# Fitting an antibody to a methylated-DNA–[protein]-cysteine S-methyltransferase

A surface of loops and helix ends poses a chemical problem: its charged side chains and exposed backbone are comfortable in water, and a binder must repay the cost of displacing that water. Here the surface belongs to a methylated-DNA–[protein]-cysteine S-methyltransferase from Actinomycetota, and the binder is an antibody Fv. All structures and binding outcomes below come from computer prediction, and none has been measured.

Target sequence: MNKVAEFSSPFGNMFIAFNELGITGSALTQTTSLDQFCEKTKNFTGAGCEKISSLPQRLLKALTLWGKKHDDSGLIFDFGSSTSFQQNVWNACLAIPFGSTLSYGELAALVKNPKAARAVGSALGVNPFLILIPCHRVIGSDGNLGGYAGGINLKSFLLEVEEAK

Starting design: VH: EVQLVESGGGLIQPGGSLRLSCVVSGFSLRINQMSWIRQAPGKGLEWVSVIRSSGATYYADSVKGRFTISRDSSQNTLYLQMNSLRAEDTAVYYCARGGKSFNAWGQGTLVTVSS VL: DIQMTQSPSPLSASVGDRVTITCQASQDIGSRLNWYQQKPGKAPKLLIHDASSLYAGVPSRFSGSGSGTDFTFTISSLQPEDIATYYCQQSYDYPRTFGGGTKVEIK

Backbone model:
């Protein structure tokens, strides 16, 4: 059973889903309803969601550190039944600096499959940890934003906020 | 593969002008911040200028009013127009991807300002 | 402008040694500090961003810590290929400023 609470982030208010193992999902509340977010989290984890009023202190501390200092070291993710390739791609995204981008080809090279740019794009498209795992920082070598699990308008907004701050 | 290639460096007299170019491949200038960073021979690194994806530009005080950063996104080329050159502008000039963290760098082009 | 002061400079160490370089900012910059490696005749390479985050593809023997005004860069076990000059750089404000560099040499 996942628990879901809200967190006020520098990018806006967020739903955070978590279990005993770690974070199981995240999204901006302005781009998804609670029902939609919980349905996505259920599809990813195989378990339902219970809305709660406040985050556990340890998770709140980790999210606050992430939000204030761009430090994700306290965030623990439950990647569930995702593939090793998906996890490699998502972990490589965590290494992209705030306010920077990489191309899909650069990311494919980092996960040691340089022909895999299309597969990298597919893995980024199913990222259940929007904002926290910064797949929005991966763009086409031609400047095309490509896809984003939260939509291209959100991807553009996140890149603008990161450039400004 | 990401590459940044600077050109346009050379020997110039004080008061002269040069235009540096940086041709990029493997990524687009359109949505990336781009910077110029220089290094005088045997010295440390000095940030010179940035152009943000919005088109906004910022300069080090030592070059403000003399240097202009610009880009042509259709040619994937970053420029640095350097006017009223001084001996202290002598350096290797690097173009770099980024405005906060510089995560890709060219090989540099040498500018020598000497009479 | 935010002044960045590095120490030591230069530094000599043996292969396998733990190497520590410090960087001090003239004002509180939060965690907005990066570390670069520059080998002779080459462009710099980003190693550490935001004080402690390892850039993609960088070996785990490199690490960074600190916040506010005092920052530390560490090579846990110096390798021959780590001979380089290391620079810190703040990203808190314009102009971006670098430390003076620390040249690391093998004894």
């Amino acid at each position: 059973m996942n628990k879901v609470a809200e967190f006020s982030s520098p990018f806006g208010n967020m739903f955070i889903a978590f279990n005993e193992l770690g974070i199981t999902g995240s999204a901006l509340t302005q781009t998804t309803s609670l029902d939609q977010f919980c349905e996505k989290t259920k599809n990813f984890t195989g378990a339902g969601c219970e809305k709660i009023s406040s985050l556990p202190q340890r998770l709140l501390k980790a999210l606050t550190l992430w939000g204030k200092k761009h430090d994700d070291s306290g965030l623990i993710f439950d990647f569930g039944s995702s593939t090793s390739f998906q996890q490699n791609v998502w972990n490589a995204c965590l290494a992209i600096p705030f306010g920077s981008t990489l191309s899909y080809g650069e990311l494919a090279a980092l996960v040691k499959n340089p022909k895999a740019a299309r597969a990298v794009g597919s893995a980024l498209g199913v990222n259940p940890f929007l904002i926290l795992i910064p797949c929005h920082r991966v763009i086409g070598s031609d400047g095309n934003l490509g896809g984003y699990a939260g939509g291209i308008n959100l991807k553009s907004f996140l890149l603008e906020v990161e450039e400004a701050k | 593969e990401v590459q940044l290639v600077e050109s346009g460096g050379g020997l110039i007299q004080p008061g002269g002008s040069l235009r540096l170019s940086c041709v990029v491949s493997g990524f687009s200038l359109r949505i990336n911040q781009m910077s110029w960073i220089r290094q005088a021979p045997g010295k440390g690194l000095e940030w010179v200028s940035v152009i943000r994806s919005s088109g906004a530009t910022y300069y080090a005080d030592s070059v403000k009013g003399r240097f202009t950063i610009s880009r042509d996104s259709s040619q994937n080329t970053l420029y640095l127009q350097m006017n009223s050159l001084r001996a202290e502008d002598t350096a290797v000039y690097y173009c770099a991807r980024g405005g906060k963290s510089f995560n890709a760098w060219g090989q540099g082009t040498l500018v020598t300002v000497s009479s | 402008d935010i002044q960045m002061t590095q120490s030591p400079s230069p530094l000599s160490a043996s292969v396998g040694d733990r190497v520590t370089i410090t960087c001090q900012a003239s004002q509180d910059i939060g965690s907005r500090l990066n570390w670069y490696q520059q080998k002779p005749g080459k462009a710099p390479k980003l190693l550490i961003h935001d004080a402690s985050s390892l850039y993609a593809g960088v070996p785990s023997r490199f690490s960074g810590s600190g916040s506010g005004t005092d920052f530390t860069f560490t090579i846990s076990s110096l390798q021959p290929e780590d001979i380089a000059t290391y620079y810190c750089q703040q990203s808190y404000d314009y102009p971006r400023t670098f430390g003076g560099g620390t040249k690391v040499e093998i004894k």

Antibody residues are labelled HC (heavy chain) or LC (light chain), and unlabelled residues belong to the target. Numbering runs sequentially along each chain rather than following an antibody scheme. Each mutant is compared with its parent, the best design up to that point.

## The heavy-chain loops

HC Ser53→Met, in CDR-H2, makes predicted binding weaker. The serine hydrogen-bonds to Glu163, in the target's last helix, through both its side chain and its backbone. Methionine keeps the backbone bond and lies against the glutamate, but has no hydroxyl to offer. Nonpolar contact seems a poor substitute for a hydrogen bond beside this acid, and the starting design remains the parent.

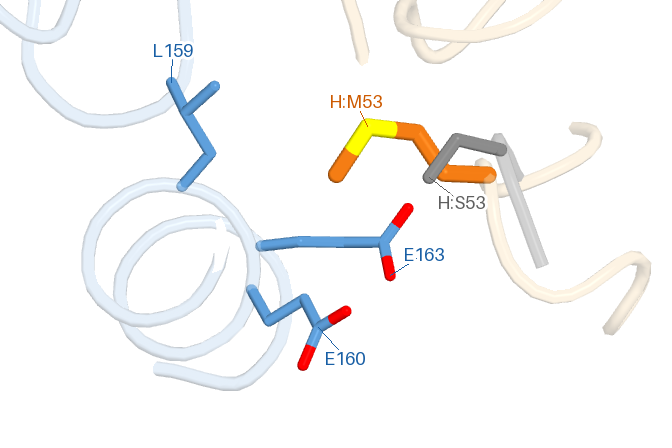
HC Ser53→Met beside Leu159, Glu160 and Glu163, with the old side chain in gray, the new one in orange and target residues in blue. Throughout, dashed lines are the polar contacts of just the one model drawn; the description keeps to bonds found in a majority of the models.

With HC Phe27→Tyr and HC Ile31→Leu together in CDR-H1, computed binding is about the same. The phenylalanine only grazes Ser141, whereas tyrosine hydrogen-bonds to Thr101 and touches Leu102 and Ile139. Meanwhile, leucine trades the isoleucine's contacts with Ile139 and Gly143 for Leu145. A gain may offset a loss, or both changes may be neutral. Neither is kept.

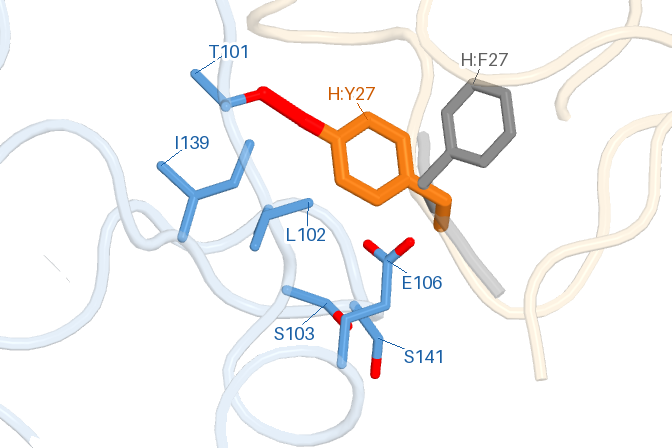
HC Phe27→Tyr with Thr101, Leu102, Ile139 and Ser141.

The CDR-H3 mutant HC Asn103→Phe is expected to be a stronger binder. Asparagine's hydrogen bond to the Thr101 backbone gives way to a ring resting against Pro97 and Ser100, which plausibly shields this stretch of loop from water.

Contacts also shift elsewhere. HC Arg30 gains a hydrogen bond to the Asp142 backbone, while LC Asp28 forms a salt bridge with Lys69 and LC Ser31 bonds to that lysine's backbone. HC Val2 leaves Glu106, and HC Ser28 and HC Asn32 lose their bonds to Ser141 and Thr101. Part of the benefit may therefore come from the Fv settling differently. This mutant becomes the parent.

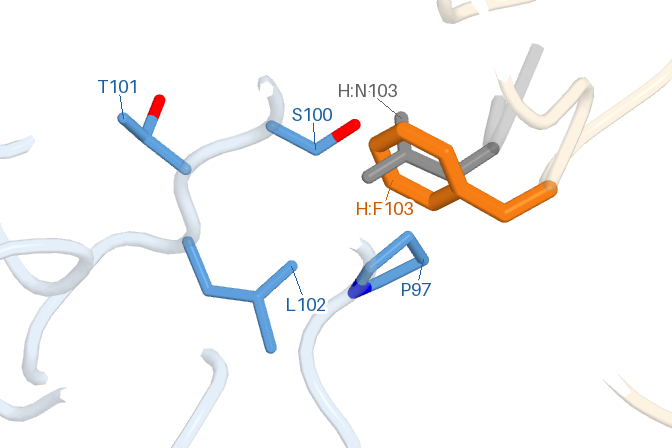
HC Asn103→Phe with Pro97, Ser100, Thr101 and Leu102.

## The light chain near Lys69, Asp71 and Lys165

Computed binding goes up with LC Ser31→Ile in CDR-L1 and LC Tyr94→Leu in CDR-L3. Isoleucine keeps the serine's contact with Asp71 but gives up its hydrogen bonding to the Lys69 backbone. Next door, LC Arg32 gains a bond to the His70 backbone. The tyrosine's contact with Lys165 disappears, as does that of LC Asp93, and the leucine finds no consistent partner in this model.

The new arginine bond may help, but these contacts do not fully explain the gain, and neither change can be credited alone. Both are carried forward.

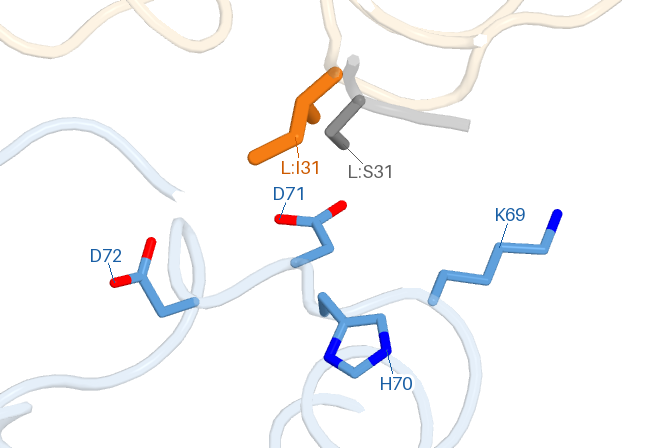
LC Ser31→Ile with Lys69, His70, Asp71 and Asp72.

LC Ile31→Lys, combined with LC Tyr92→Phe in CDR-L3, scores far below the parent. Lysine stays against Asp71 and adds a salt bridge to it, while phenylalanine loses the tyrosine's faint contact with Lys165. Backbone hydrogen bonds also vanish between LC Arg32 and His70 and between LC Arg96 and Lys165. Either change could be responsible, but an exposed salt bridge, which competes with water, evidently does not make up for the losses. The pair is dropped.

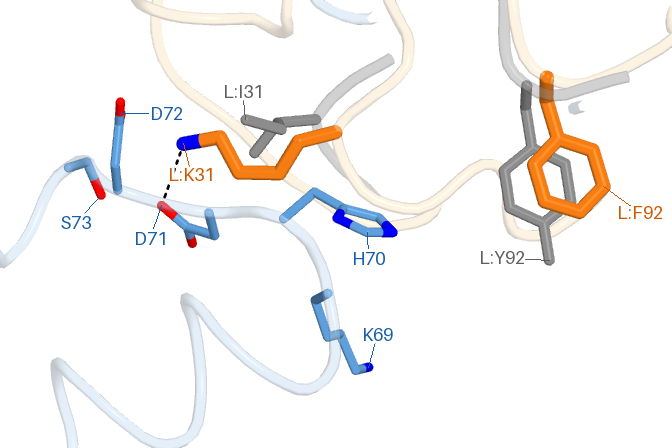
The LC Ile31→Lys and LC Tyr92→Phe mutant, shown near Lys69, His70, Asp71 and Asp72.

## CDR-H3 at the Pro97–Leu102 loop

HC Phe103→Ile leaves predicted binding essentially unchanged. In the current parent the ring touches Ser100, and isoleucine reaches both Ser100 and Pro97. An aromatic ring thus appears unnecessary, since a branched hydrocarbon does a similar job. The parent keeps its phenylalanine.

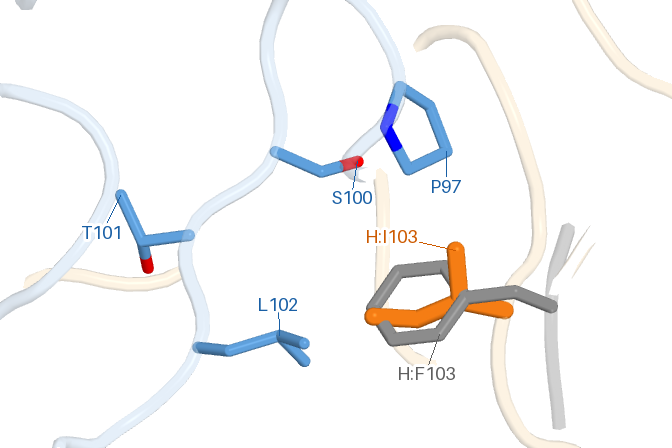
HC Phe103→Ile with Pro97, Ser100, Thr101 and Leu102.

For HC Phe103→Ser, predicted binding is weaker. The small, polar side chain loses Ser100 and makes no lasting contact of its own. HC Val2 returns to Glu106 and HC Asn32 to Thr101, as in the starting design, while HC Arg52 loses Ala164 and LC His49 loses its close fit against Ala95. This suggests that nonpolar bulk here influences how the whole Fv sits. The serine is not kept.

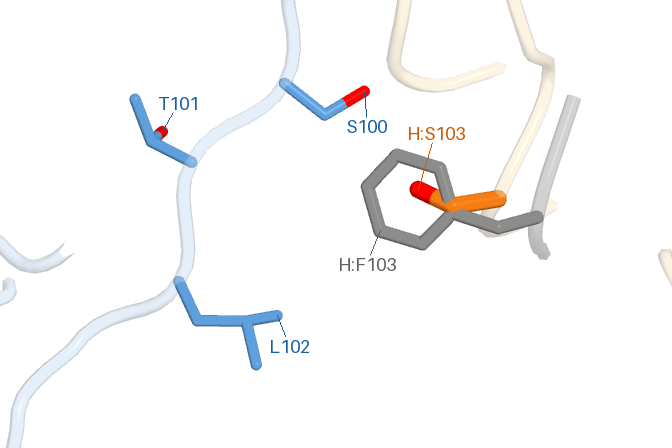
HC Phe103→Ser with Ser100, Thr101 and Leu102.

Pairing HC Phe103→Asp with LC Ala56→Thr in CDR-L2 gives a design expected to be a weaker binder. Aspartate merely brushes Ser100, Thr101 and Leu102, while threonine preserves the alanine's contact with Leu110. The starting contacts of HC Val2, HC Ser28 and HC Asn32 return, but HC Gln33 and LC Asp50 lose their bonds to the backbone of Gly99 and Phe98.

A carboxylate is costly to bury without a partner, and the pattern resembles that of the serine mutant. Aspartate is therefore the likelier cause, although the threonine is not tested alone. The parent is retained.

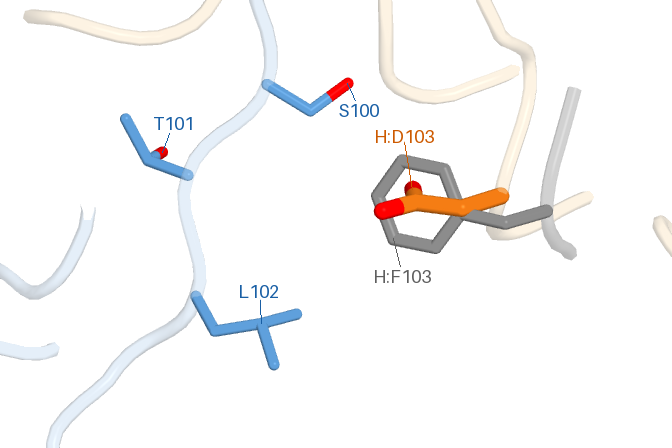
HC Phe103→Asp with Ser100, Thr101 and Leu102.

## Around His70, Asp142 and the C-terminus

Computed binding goes down sharply with LC Arg32→His in CDR-L1. The arginine hydrogen-bonds to the backbone of Lys69 and His70 and lies against His70 and Phe98, linking separate target loops. Histidine retains only the His70 contact. LC Ile31 now touches His70 too, but HC Arg52 loses Ala164 and HC Lys100 loses Gly99. Shorter and usually uncharged, histidine probably cannot match the reach and hydrogen-bond donors of arginine, which stays.

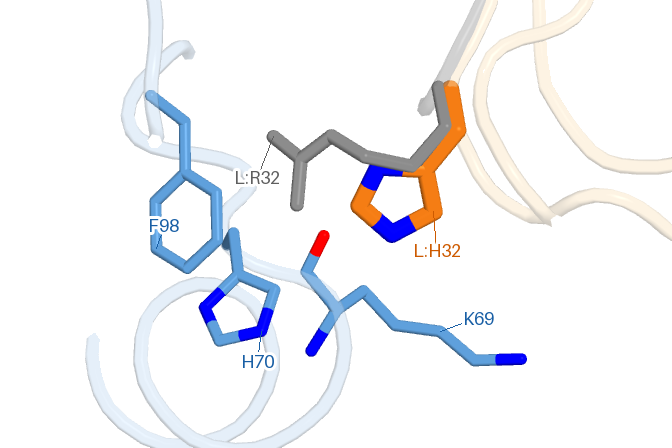
LC Arg32→His with Lys69, His70 and Phe98.

HC Arg52→Ile, in CDR-H2, scores below the parent. Arginine extends along Glu163 and Ala164, whereas isoleucine touches only Glu163. Lost length and lost positive charge could both matter at this acidic end of the target. The change is discarded.

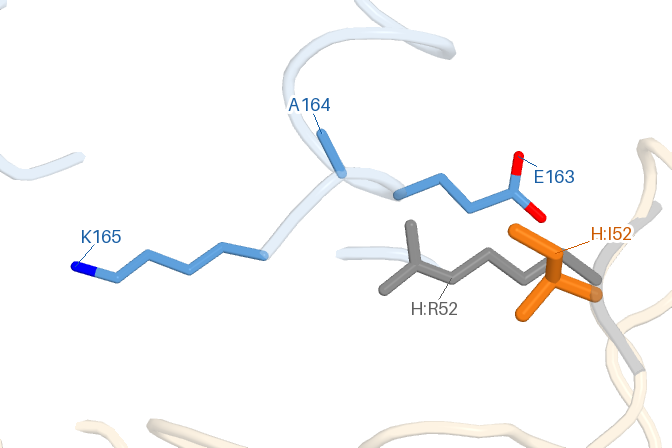
HC Arg52→Ile with Glu163, Ala164 and Lys165.

When HC Arg52→His accompanies LC Arg32→Lys, predicted binding is much weaker. Like isoleucine, the histidine keeps Glu163 and loses Ala164. The lysine touches His70 but loses Phe98 and the backbone bonds to Lys69 and His70. Positive charge alone thus seems unable to reproduce the contacts of LC Arg32, although the drop cannot be divided between the changes. Neither is adopted.

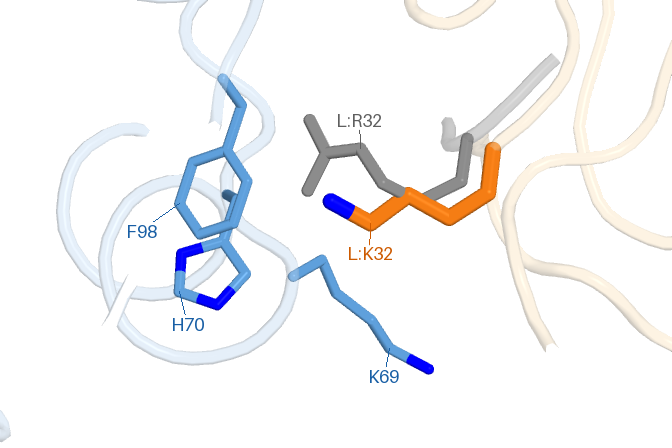
LC Arg32→Lys with Lys69, His70 and Phe98.

The CDR-H1 mutant HC Arg30→Phe scores level with the parent. The arginine's hydrogen bond to the Asp142 backbone is lost, and phenylalanine makes no persistent contact. That bond apparently contributes little, perhaps because water replaces it easily. The parent stands.

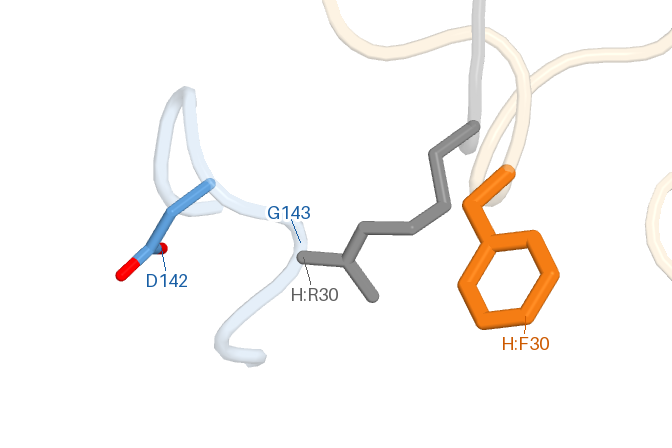
HC Arg30→Phe with Asp142 and Gly143.

Introducing HC Arg52→Lys and HC Ser54→Lys in CDR-H2 makes predicted binding stronger. HC Lys52 gives up the arginine's contact with Ala164, but stays against Glu163 and hydrogen-bonds to the backbone of Glu163 and Lys165. HC Lys54 forms a salt bridge with Glu160, where serine had only skimmed Glu163.

Flexible, positively charged side chains plausibly suit the acids and exposed carbonyls at this helix end. The separate contributions are unknown, and both lysines pass into the new parent.

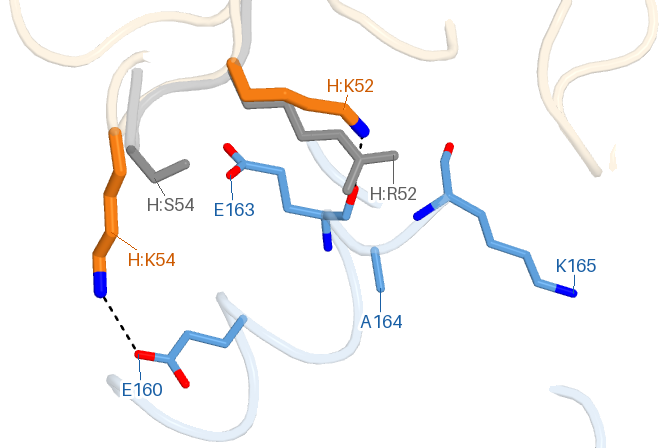
HC Arg52→Lys and HC Ser54→Lys with Glu160, Glu163, Ala164 and Lys165.

Computed binding goes down with HC Ser53→Arg in CDR-H2 plus LC His49→Phe in the framework. Arginine replaces the serine's hydrogen bond to Glu163 with a salt bridge and side-chain contact, while HC Gln33 and HC Lys52 lose their close fit against that glutamate. Phenylalanine touches Ala95, Ile96 and Pro97 but cannot make the histidine's hydrogen bond to the Ala95 backbone. CDR-H1 also rearranges, gaining contacts with Ser141, Asp142 and Thr101 and losing Gly143.

Crowding at Glu163 would fit the earlier methionine result, but the lost histidine bond could matter as much. Neither change is kept.

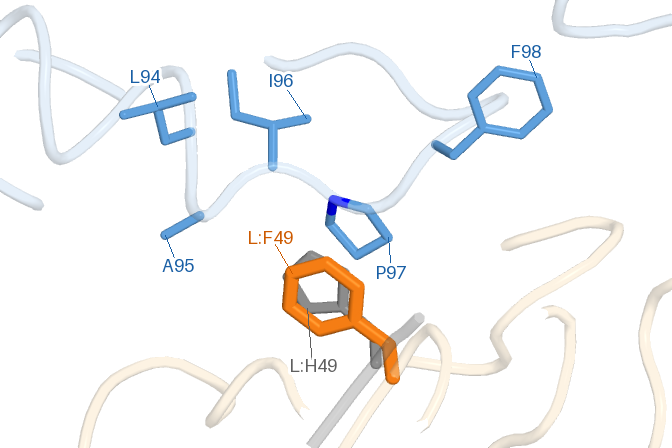
LC His49→Phe with Ala95, Ile96, Pro97 and Phe98.

## The interface as a whole

The best design carries HC Arg52→Lys, HC Ser54→Lys, HC Asn103→Phe, LC Ser31→Ile and LC Tyr94→Leu. It scores far above the starting design, and its interface is predicted with confidence. In this model LC Leu94 does reach Lys165.

Final design: VH: EVQLVESGGGLIQPGGSLRLSCVVSGFSLRINQMSWIRQAPGKGLEWVSVIKSKGATYYADSVKGRFTISRDSSQNTLYLQMNSLRAEDTAVYYCARGGKSFFAWGQGTLVTVSS VL: DIQMTQSPSPLSASVGDRVTITCQASQDIGIRLNWYQQKPGKAPKLLIHDASSLYAGVPSRFSGSGSGTDFTFTISSLQPEDIATYYCQQSYDLPRTFGGGTKVEIK

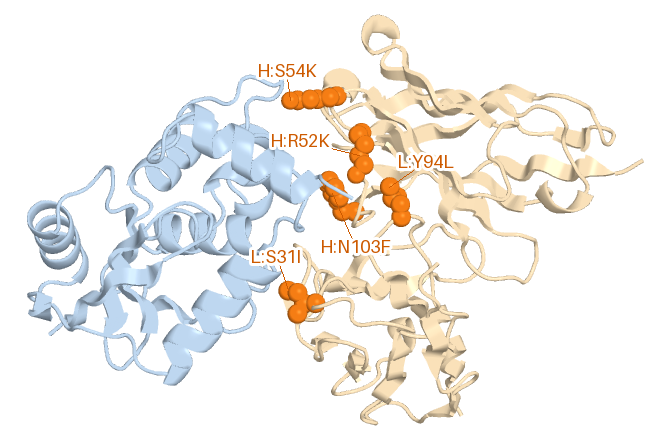
The final complex, with the target in pale blue, the binder in pale orange and side chains that differ from the start as orange spheres.

The predictions favor a sizeable nonpolar side chain at HC position 103, against Pro97 and Ser100, with phenylalanine and isoleucine performing alike. They strongly favor arginine at LC position 32, spanning the Lys69–His70 backbone and Phe98. Near Glu160, Glu163 and the C-terminus, they favor lysines at HC positions 52 and 54 flanking a small hydrogen-bonding serine. LC Ile31 and LC Leu94 are supported only as a pair.

The modelled interface also includes salt bridges from HC Arg97 to Glu106 and from LC Asp28 to Lys69. HC Gln33, LC His49 and LC Asp50 bond to backbone between Ala95 and Gly99, and LC Arg96 to that of Lys165. None of these is tested in isolation.

The predictions argue against small or polar residues at HC position 103, replacing LC Arg32, short uncharged residues at HC position 52 and long side chains at HC position 53. They also caution against judging a change by a new salt bridge alone, since mutants that gain one while losing hydrogen bonds to the target's backbone are expected to bind more weakly.